Scientist: The target is a bacterial archease, with this sequence: MCSSDYYSLFEHTADIGVEVKGKTLEEAIERLLLAFYDLNVSLDNVEERMDRVIKGEGETLQDSLVYLLEEALFLFDTEGFVGKHVDVKVEGNTINATVRGELFNPQKHEPKFEIKAITYHQMVIKETDEGFLIRVVFDV

The starting minibinder has this one: VNEEKLERLIELFEKYRELYLKLREKYKEFRHKDPEIAKIYRELLRRVREIMRKIRKEYYREAA

Here is the predicted structure of the unmutated complex.
Amino acid sequence: MCSSDYYSLFEHTADIGVEVKGKTLEEAIERLLLAFYDLNVSLDNVEERMDRVIKGEGETLQDSLVYLLEEALFLFDTEGFVGKHVDVKVEGNTINATVRGELFNPQKHEPKFEIKAITYHQMVIKETDEGFLIRVVFDV
Amino acid sequence: VNEEKLERLIELFEKYRELYLKLREKYKEFRHKDPEIAKIYRELLRRVREIMRKIRKEYYREAA
């Protein structure tokens, strides 16, 4: 039948979808950013020793959220910053986050997943009767 | 612990970090001007991040 029957291709990329809810858009984004950190590193032993301010400025709220998460990914990858507490302020489509945490220490912290990218795949940001719901798919 | 290897890993990481910063500035420049060019820079950033992660993992393993 087929001369290439001795091997097959498989899809080995895994995606993680995160859904969060909040009473406000700001609370939902706070929870999403915190989930991003908790997926990378167990937050159990992370302390609030320093802060970082990150911003997402897009033409749409979806773009701003992606840019915000890309800033968080940047700081995690370049210096190992892990957030434990997040305060978000939204002004129009601009998202500002003040994140308190510390730098990753392999003697103290437990790594989990390796988030490679933020995606627009199946992204949802919507107002509900109970507040806001956000869904984001991470490429891991 | 091989201190020379640790120093080489630090130097290599910093070279890729510098590349990452240059690509990031290009990405920010184009994300409002040309989405197709911005996509190229986003993919390059993703690849450089993967390299930086591998270097960091090797550093931690060697320093343990």
């Amino acid at each position: 039948m087929c001369s290439s029957d001795y091997y097959s291709l498989f899809e080995h990329t895994a995606d993680i979808g995160v859904e969060v809810k909040g009473k406000t858009l700001e609370e939902a984004i706070e929870r999403l950013l915190l989930a991003f950190y908790d997926l990378n590193v167990s937050l159990d032993n992370v302390e609030e020793r320093m802060d970082r301010v990150i911003k997402g400025e897009g033409e749409t709220l979806q773009d701003s959220l992606v840019y915000l998460l890309e800033e968080a990914l940047f700081l995690f990858d370049t210096e190992g910053f892990v957030g434990k507490h997040v305060d978000v302020k939204v002004e129009g489509n601009t998202i500002n986050a003040t994140v308190r945490g510390e730098l990753f220490n392999p003697q103290k912290h437990e790594p989990k997943f390796e988030i490679k990218a933020i995606t627009y795949h199946q992204m949802v940001i919507k107002e509900t009767d109970e507040g806001f719901l956000i869904r984001v798919v991470f490429d891991v | 612990v091989n201190e020379e290897k640790l120093e080489r890993l630090i130097e290599l990481f910093e070279k890729y970090r510098e590349l990452y910063l240059k690509l990031r500035e290009k990405y920010k420049e184009f994300r409002h001007k040309d989405p197709e060019i911005a996509k190229i820079y986003r993919e390059l950033l993703r690849r450089v991040r993967e390299i930086m992660r591998k270097i960091r993992k090797e550093y931690y393993r060697e320093a343990a």

Colleague: All the structures and binding effects we discuss are computed predictions, not measurements.

Scientist: The first step puts Leu21Phe and Arg31Met into the binder's first helix. What happens?

Colleague: Predicted binding is reduced, so the starting design remains the running best. One edit swaps a branched side chain for an aromatic ring, and the other replaces a positive charge with a flexible, nonpolar chain. Neither this variant nor the start has a reliable position on the target, so contacts cannot explain the difference.

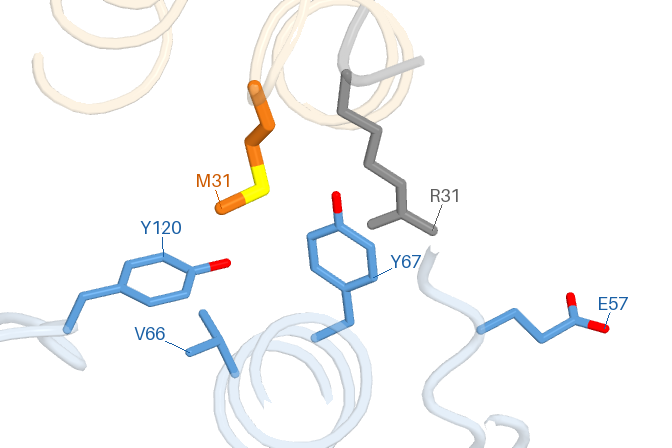
Binder edit Arg31Met, with the old side chain in gray, the new one in orange, and target residues Glu57, Val66, Tyr67 and Tyr120 in blue. Each close-up shows one of several predicted models, with close polar atoms joined by dashes; a bond that most other predictions lack is treated as absent in the text.

Scientist: What about Arg31Leu, paired with Glu50Tyr in the second helix?

Colleague: That pair reduces predicted binding and is dropped. Each helix trades a charged residue for a more hydrophobic one. Such side chains pay off when they can be buried against a partner, but here the binder's placement stays uncertain.

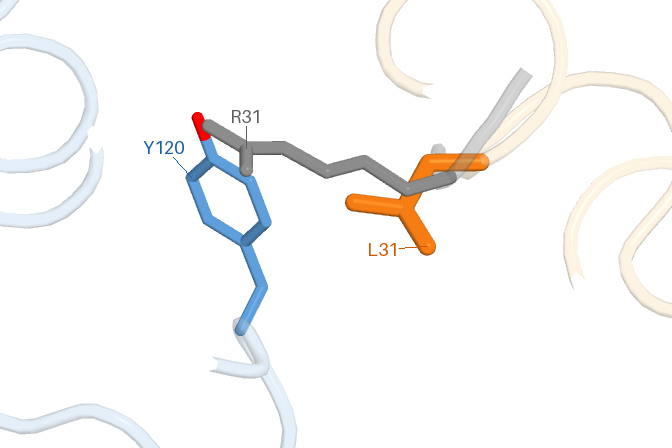
Arg31Leu and target Tyr120, with the old binder laid onto the new pose.

Scientist: And Arg49Leu with Glu50Asp, side by side in the second helix?

Colleague: Predicted binding is reduced again. Leucine removes a positive charge, while aspartate keeps a negative one on a shorter chain. No dependable docking emerges, and neither edit is kept.

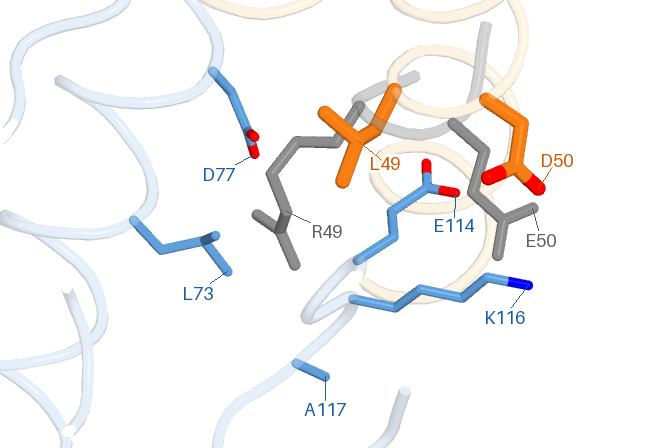
Arg49Leu and Glu50Asp with target Leu73, Asp77, Glu114, Lys116 and Ala117.

Scientist: How does Arg53Lys fare alone, a turn further along that helix?

Colleague: It leaves predicted binding essentially unchanged. Both residues are long and positive, which may be why the swap matters little. The way the binder sits is still unresolved, and the running best keeps its arginine.

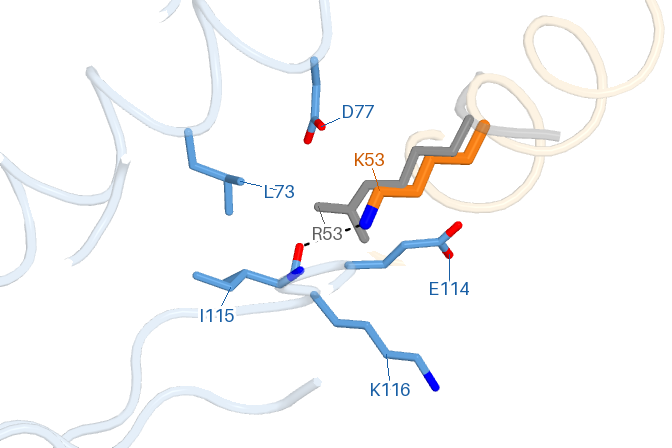
Arg53Lys with target Leu73, Asp77, Glu114, Ile115 and Lys116.

Scientist: The next step combines Arg31Phe with Tyr60Leu, near the end of the second helix.

Colleague: Together they reduce predicted binding, so both are discarded. The first helix gains a ring in place of a charge and the second loses a ring, with no trustworthy interface to show the consequences.

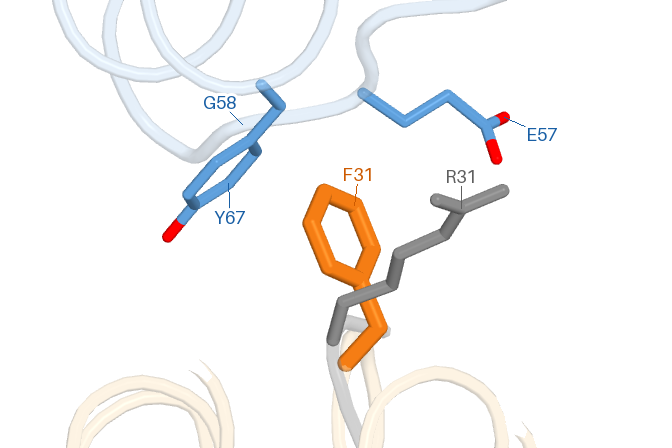
Arg31Phe with target Glu57, Gly58 and Tyr67, the old binder superimposed on the new pose.

Scientist: What comes of Arg24Lys in the first helix, plus Arg49Met and Tyr60Val in the second?

Colleague: Reduced predicted binding, and the start stays in place. Lysine preserves a positive charge, methionine removes one, and valine is smaller than tyrosine and not a strong helix former. With the binding mode unclear, I cannot single out one edit.

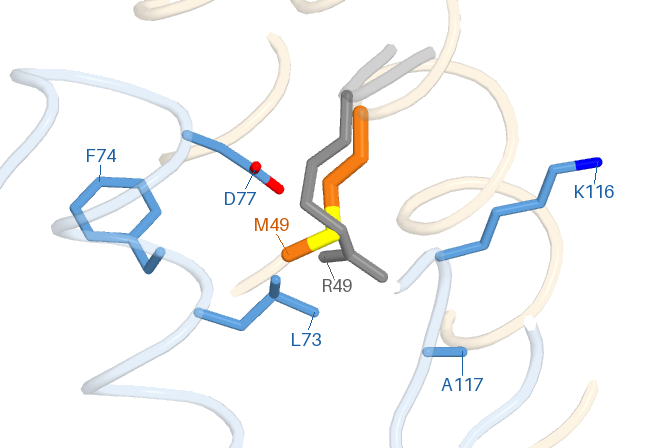
Arg49Met with target Leu73, Phe74, Asp77, Lys116 and Ala117.

Scientist: Suppose Arg17Asn in the first helix comes with Glu50Asp and Tyr60His.

Colleague: Predicted binding is reduced, and the set is rejected. All three side chains shrink, and asparagine and aspartate favor helices less than the residues they replace. That could contribute, though there are no credible contacts to examine.

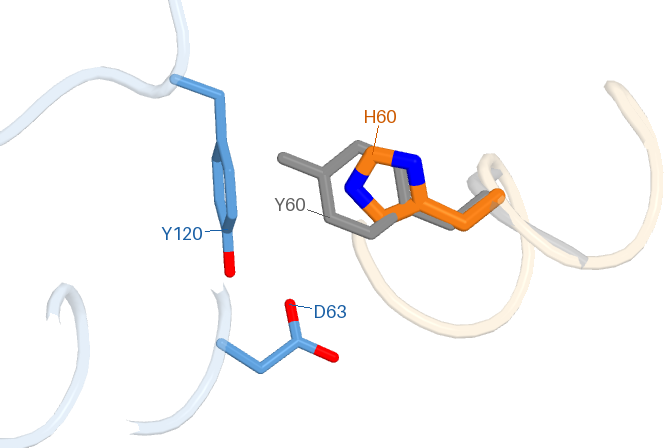
Tyr60His with target Asp63 and Tyr120, the old binder overlaid on the new pose.

Scientist: What about Arg31Tyr and Arg49Met, one on each helix?

Colleague: This step also reduces predicted binding and is not carried forward. Giving up two positive charges may be unhelpful against a target rich in acidic residues, but that is an inference from sequence, since the docking remains doubtful.

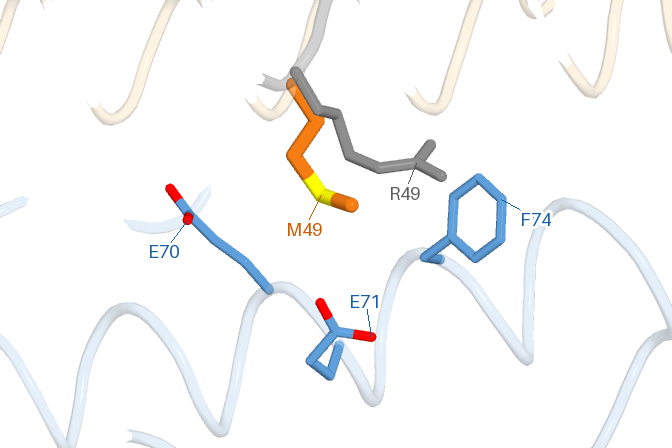
Arg49Met with target Glu70, Glu71 and Phe74, the old binder aligned to the new pose.

Scientist: Next come Arg17Gln and Lys28Phe in the first helix, with Met52Leu in the second.

Colleague: Relative to the running best, predicted binding is reduced, so none stays. Two basic residues become neutral, and one nonpolar side chain replaces another. The binder still has no well-defined site.

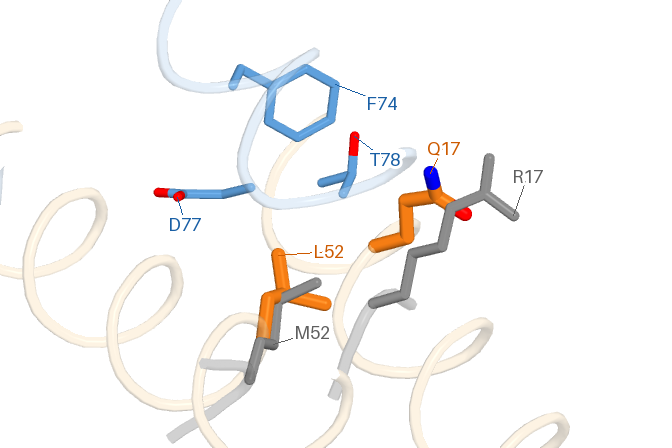
Met52Leu and Arg17Gln with target Phe74, Asp77 and Thr78.

Scientist: How do Arg49Gln and Arg53Ile work out?

Colleague: They reduce predicted binding, and both arginines are retained. These positions lie a turn apart, so the edits strip positive charge from one face of the second helix. What that face would meet cannot be read with confidence from either model.

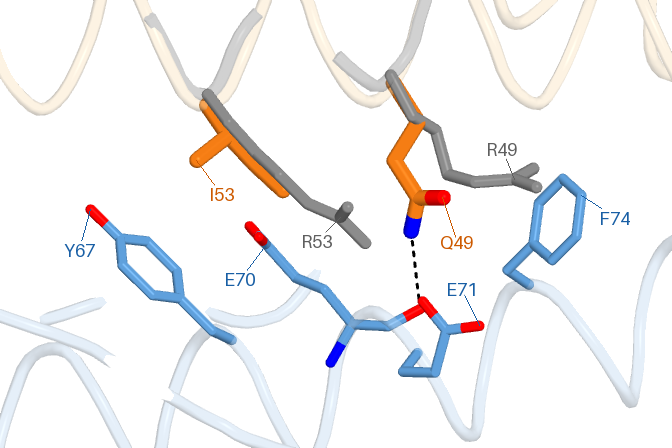
Arg49Gln and Arg53Ile with target Tyr67, Glu70, Glu71 and Phe74, the old binder laid onto the new pose.

Scientist: Further along that helix, what do Arg56Gln and Lys57Arg do?

Colleague: Predicted binding comes out reduced, and the running best stands. One position loses its charge, and its neighbor stays positive with a broader end group. The complex is too uncertain to offer a reason.

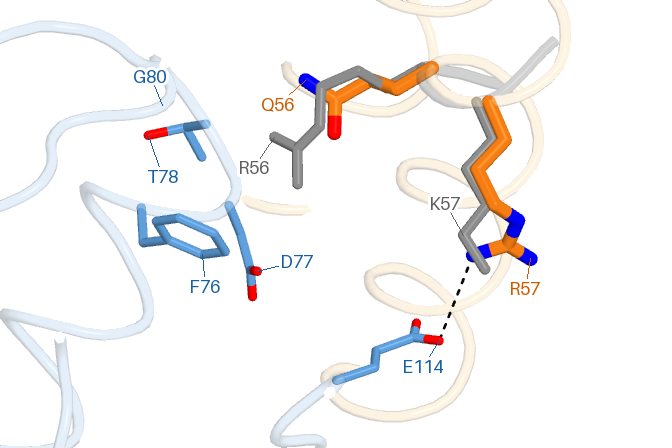
Arg56Gln and Lys57Arg with target Phe76, Asp77, Thr78, Gly80 and Glu114.

Scientist: And Arg24Ala, Glu50Arg and Met52Pro together?

Colleague: The result is reduced predicted binding, so the start is still the running best. Alanine trims a long side chain from the first helix, while the second takes a charge reversal and a proline. Proline tends to disrupt the middle of a helix, which makes it a suspect, but it is not tested alone and the placement remains unreliable.

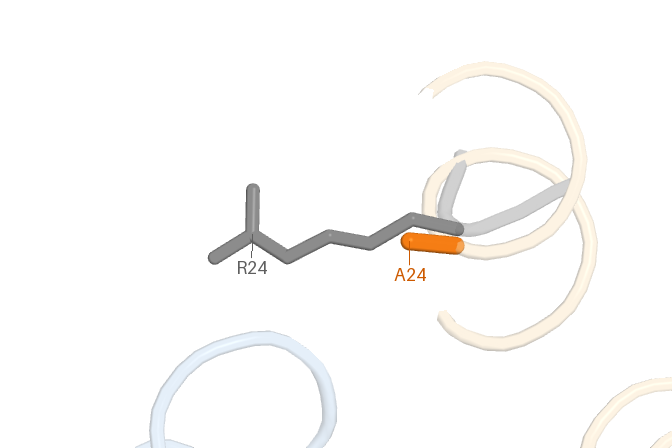
Arg24Ala, with the old binder superimposed on the new pose and no target residue close enough to draw.

Scientist: What happens with Phe13Trp and Arg24Tyr, both in the first helix?

Colleague: Predicted binding is improved, and this becomes the running best. Where the old residues had no contacts worth trusting, the binder now takes a definite position. Its Trp13 rests against target Thr78. Its Tyr24 hydrogen-bonds to target Glu71 and lies against both that residue and target Phe74.

Tyrosine seems suited to this mixed patch, offering a ring for the nonpolar surface and a hydroxyl for the acid. The lysine and alanine tried there earlier lack that combination, although they came with other edits. Here too the credit belongs to the pair, since neither edit is isolated.

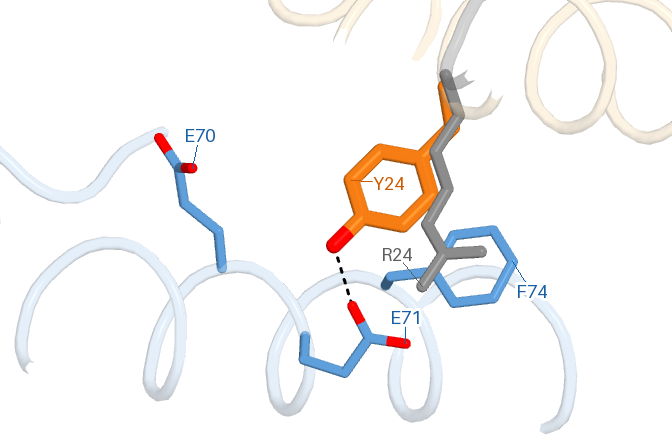
Arg24Tyr with target Glu70, Glu71 and Phe74.

Scientist: On that design, the next step makes Tyr27Arg in the first helix and Arg49Phe in the second.

Colleague: Predicted binding is greatly reduced, and both edits are dropped. In the running best, binder Tyr27 leans on target Glu70 and hydrogen-bonds to it. Binder Arg49 lies along target Leu73 and Asp77, forms a salt bridge with that aspartate, and hydrogen-bonds to the backbone of target Lys116.

After the edits, the binder no longer docks convincingly. Phenylalanine can make neither of arginine's polar interactions, and an arginine at position 27 may not replace the ring's fit, even with an acid nearby. Either loss, or both, could be responsible.

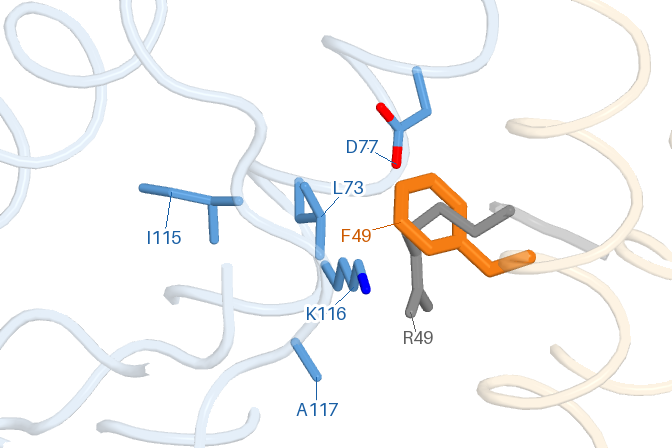
Arg49Phe with target Leu73, Asp77, Ile115, Lys116 and Ala117.

Scientist: What about His32Glu in the loop between the helices, with Arg42Lys and Arg46Gly in the second helix?

Colleague: These improve predicted binding, and all three enter the running best. Binder His32 only grazes target Glu57 and Tyr67, whereas Glu32 hydrogen-bonds to that tyrosine and sits against it and target Glu59. Binder Lys42 does what the arginine did, making a salt bridge with target Glu70 and a hydrogen bond to the backbone of target Ile118.

There are apparent costs too. The new glutamate is near the negative charges of target Glu59 and Asp63, and Arg46Gly gives up a salt bridge with target Asp139, leaving no lasting contact. The closer loop contact may outweigh these, but the three effects cannot be separated.

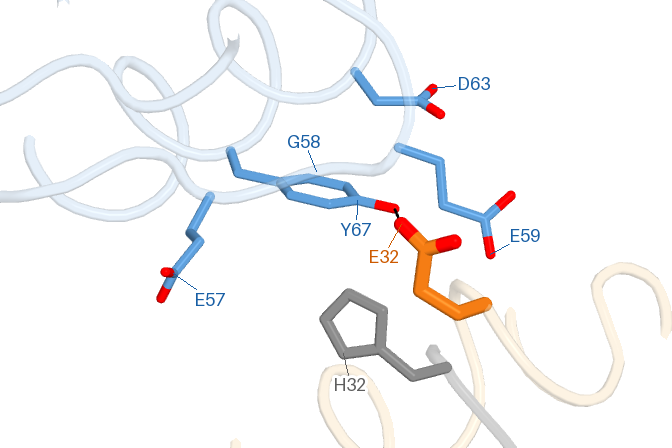
His32Glu with target Glu57, Gly58, Glu59, Asp63 and Tyr67.

Scientist: How does Leu21Ile do by itself in the first helix?

Colleague: It improves predicted binding by a large margin and is carried forward. Leucine and isoleucine both press against target Phe74, so the contacts do not explain the size of the gain. Isoleucine branches closer to the backbone and may fit that ring more snugly. The earlier phenylalanine at this position is a poor comparison, as it came with a second edit in a binder with no settled site.

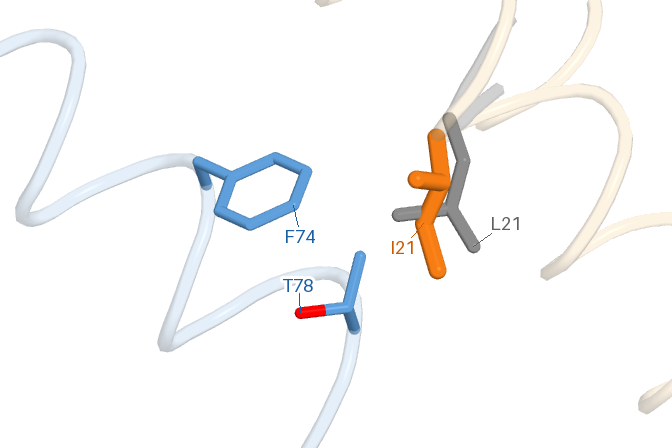
Leu21Ile with target Phe74 and Thr78.

Scientist: Then Arg31Glu in the first helix, with Arg56Tyr in the second?

Colleague: Predicted binding is sharply reduced, so the running best keeps both arginines. Binder Arg31 rests on target Tyr67 and forms a salt bridge with target Glu70. Glutamate still touches the tyrosine, but puts a negative charge beside that acid. Binder Arg56 only brushes target Asp77, while Tyr56 meets target Phe104. Elsewhere, binder Trp13 loses its contact with target Thr78.

Turning attraction into repulsion at position 31 is a likely cause, though the new tyrosine may share the blame.

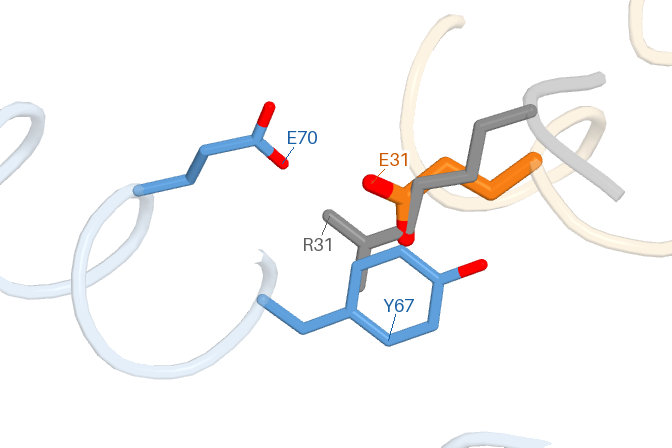
Arg31Glu with target Tyr67 and Glu70.

Scientist: What about Ile10Gln in the first helix and Pro35Lys near the start of the second?

Colleague: Predicted binding is improved, and both edits are kept. Neither position makes consistent contact with the target before or after, so any benefit is presumably indirect. Glutamine is more polar than isoleucine and sits comfortably in a helix, while lysine relaxes proline's backbone constraint and adds positive charge. Which of these matters is unknown.

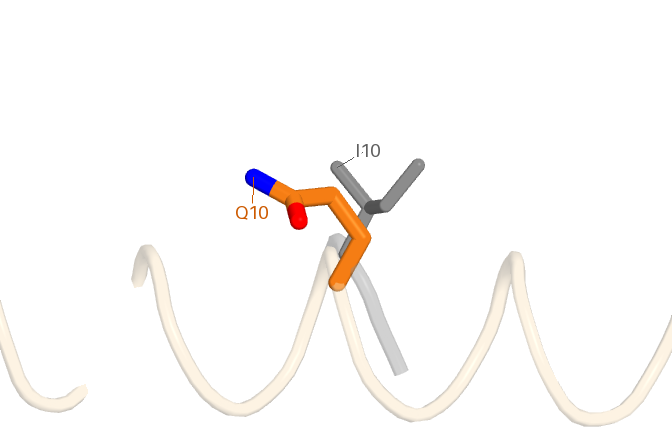
Ile10Gln, with no target residue near enough to be shown.

Scientist: Which design is the best overall?

Colleague: That one, with predicted binding greatly improved over the start and a confidently modelled interface. It carries Ile10Gln, Phe13Trp, Leu21Ile, Arg24Tyr, His32Glu, Pro35Lys, Arg42Lys and Arg46Gly.

Its sequence is: VNEEKLERLQELWEKYRELYIKLYEKYKEFREKDKEIAKIYKELLGRVREIMRKIRKEYYREAA

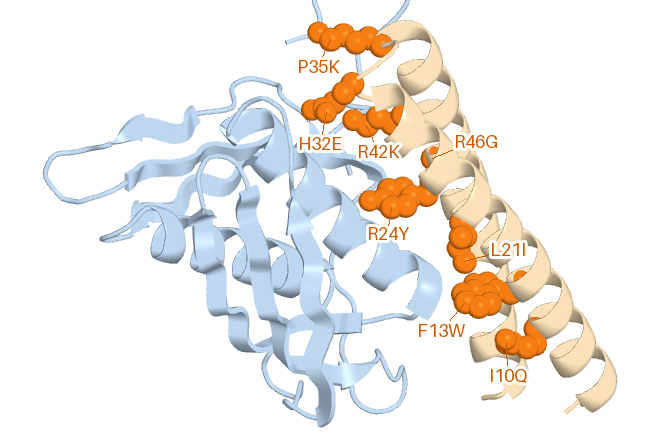
The whole final complex, with the target in pale blue, the binder in pale orange, and side chains that differ from the start as orange spheres.

Scientist: So what does this target want from a binder?

Colleague: The predictions favor aromatic and nonpolar side chains over target Phe74 and Thr78, with hydrogen-bond donors for the surrounding acids. On the binder's first helix, Tyr20, Ile21 and Tyr24 cover the phenylalanine, while Trp13, Arg17 and Tyr20 meet the threonine. Binder Tyr20, Tyr24 and Tyr27 hydrogen-bond to target Asp77, Glu71 and Glu70, respectively. Isoleucine over leucine at position 21 is the one gain traced to a single edit.

Around that patch, they favor long, positive side chains. Binder Lys28 pairs with target Glu71, binder Arg31 and Lys42 with target Glu70, binder Arg49 and Arg53 with target Asp77, and binder Lys57 with target Glu114. At the edges, binder Glu32 hydrogen-bonds to target Tyr67 and the backbone of target Glu59, and binder Tyr60 rests on target Pro106.

They argue against an acid at binder position 31 and against replacing binder Tyr27 and Arg49, though both warnings come from paired edits. Every step that removes binder Arg31 or Arg49 reduces predicted binding, so the favored design keeps those charges and places its hydrophobic side chains on the face that meets target Phe74 and Thr78.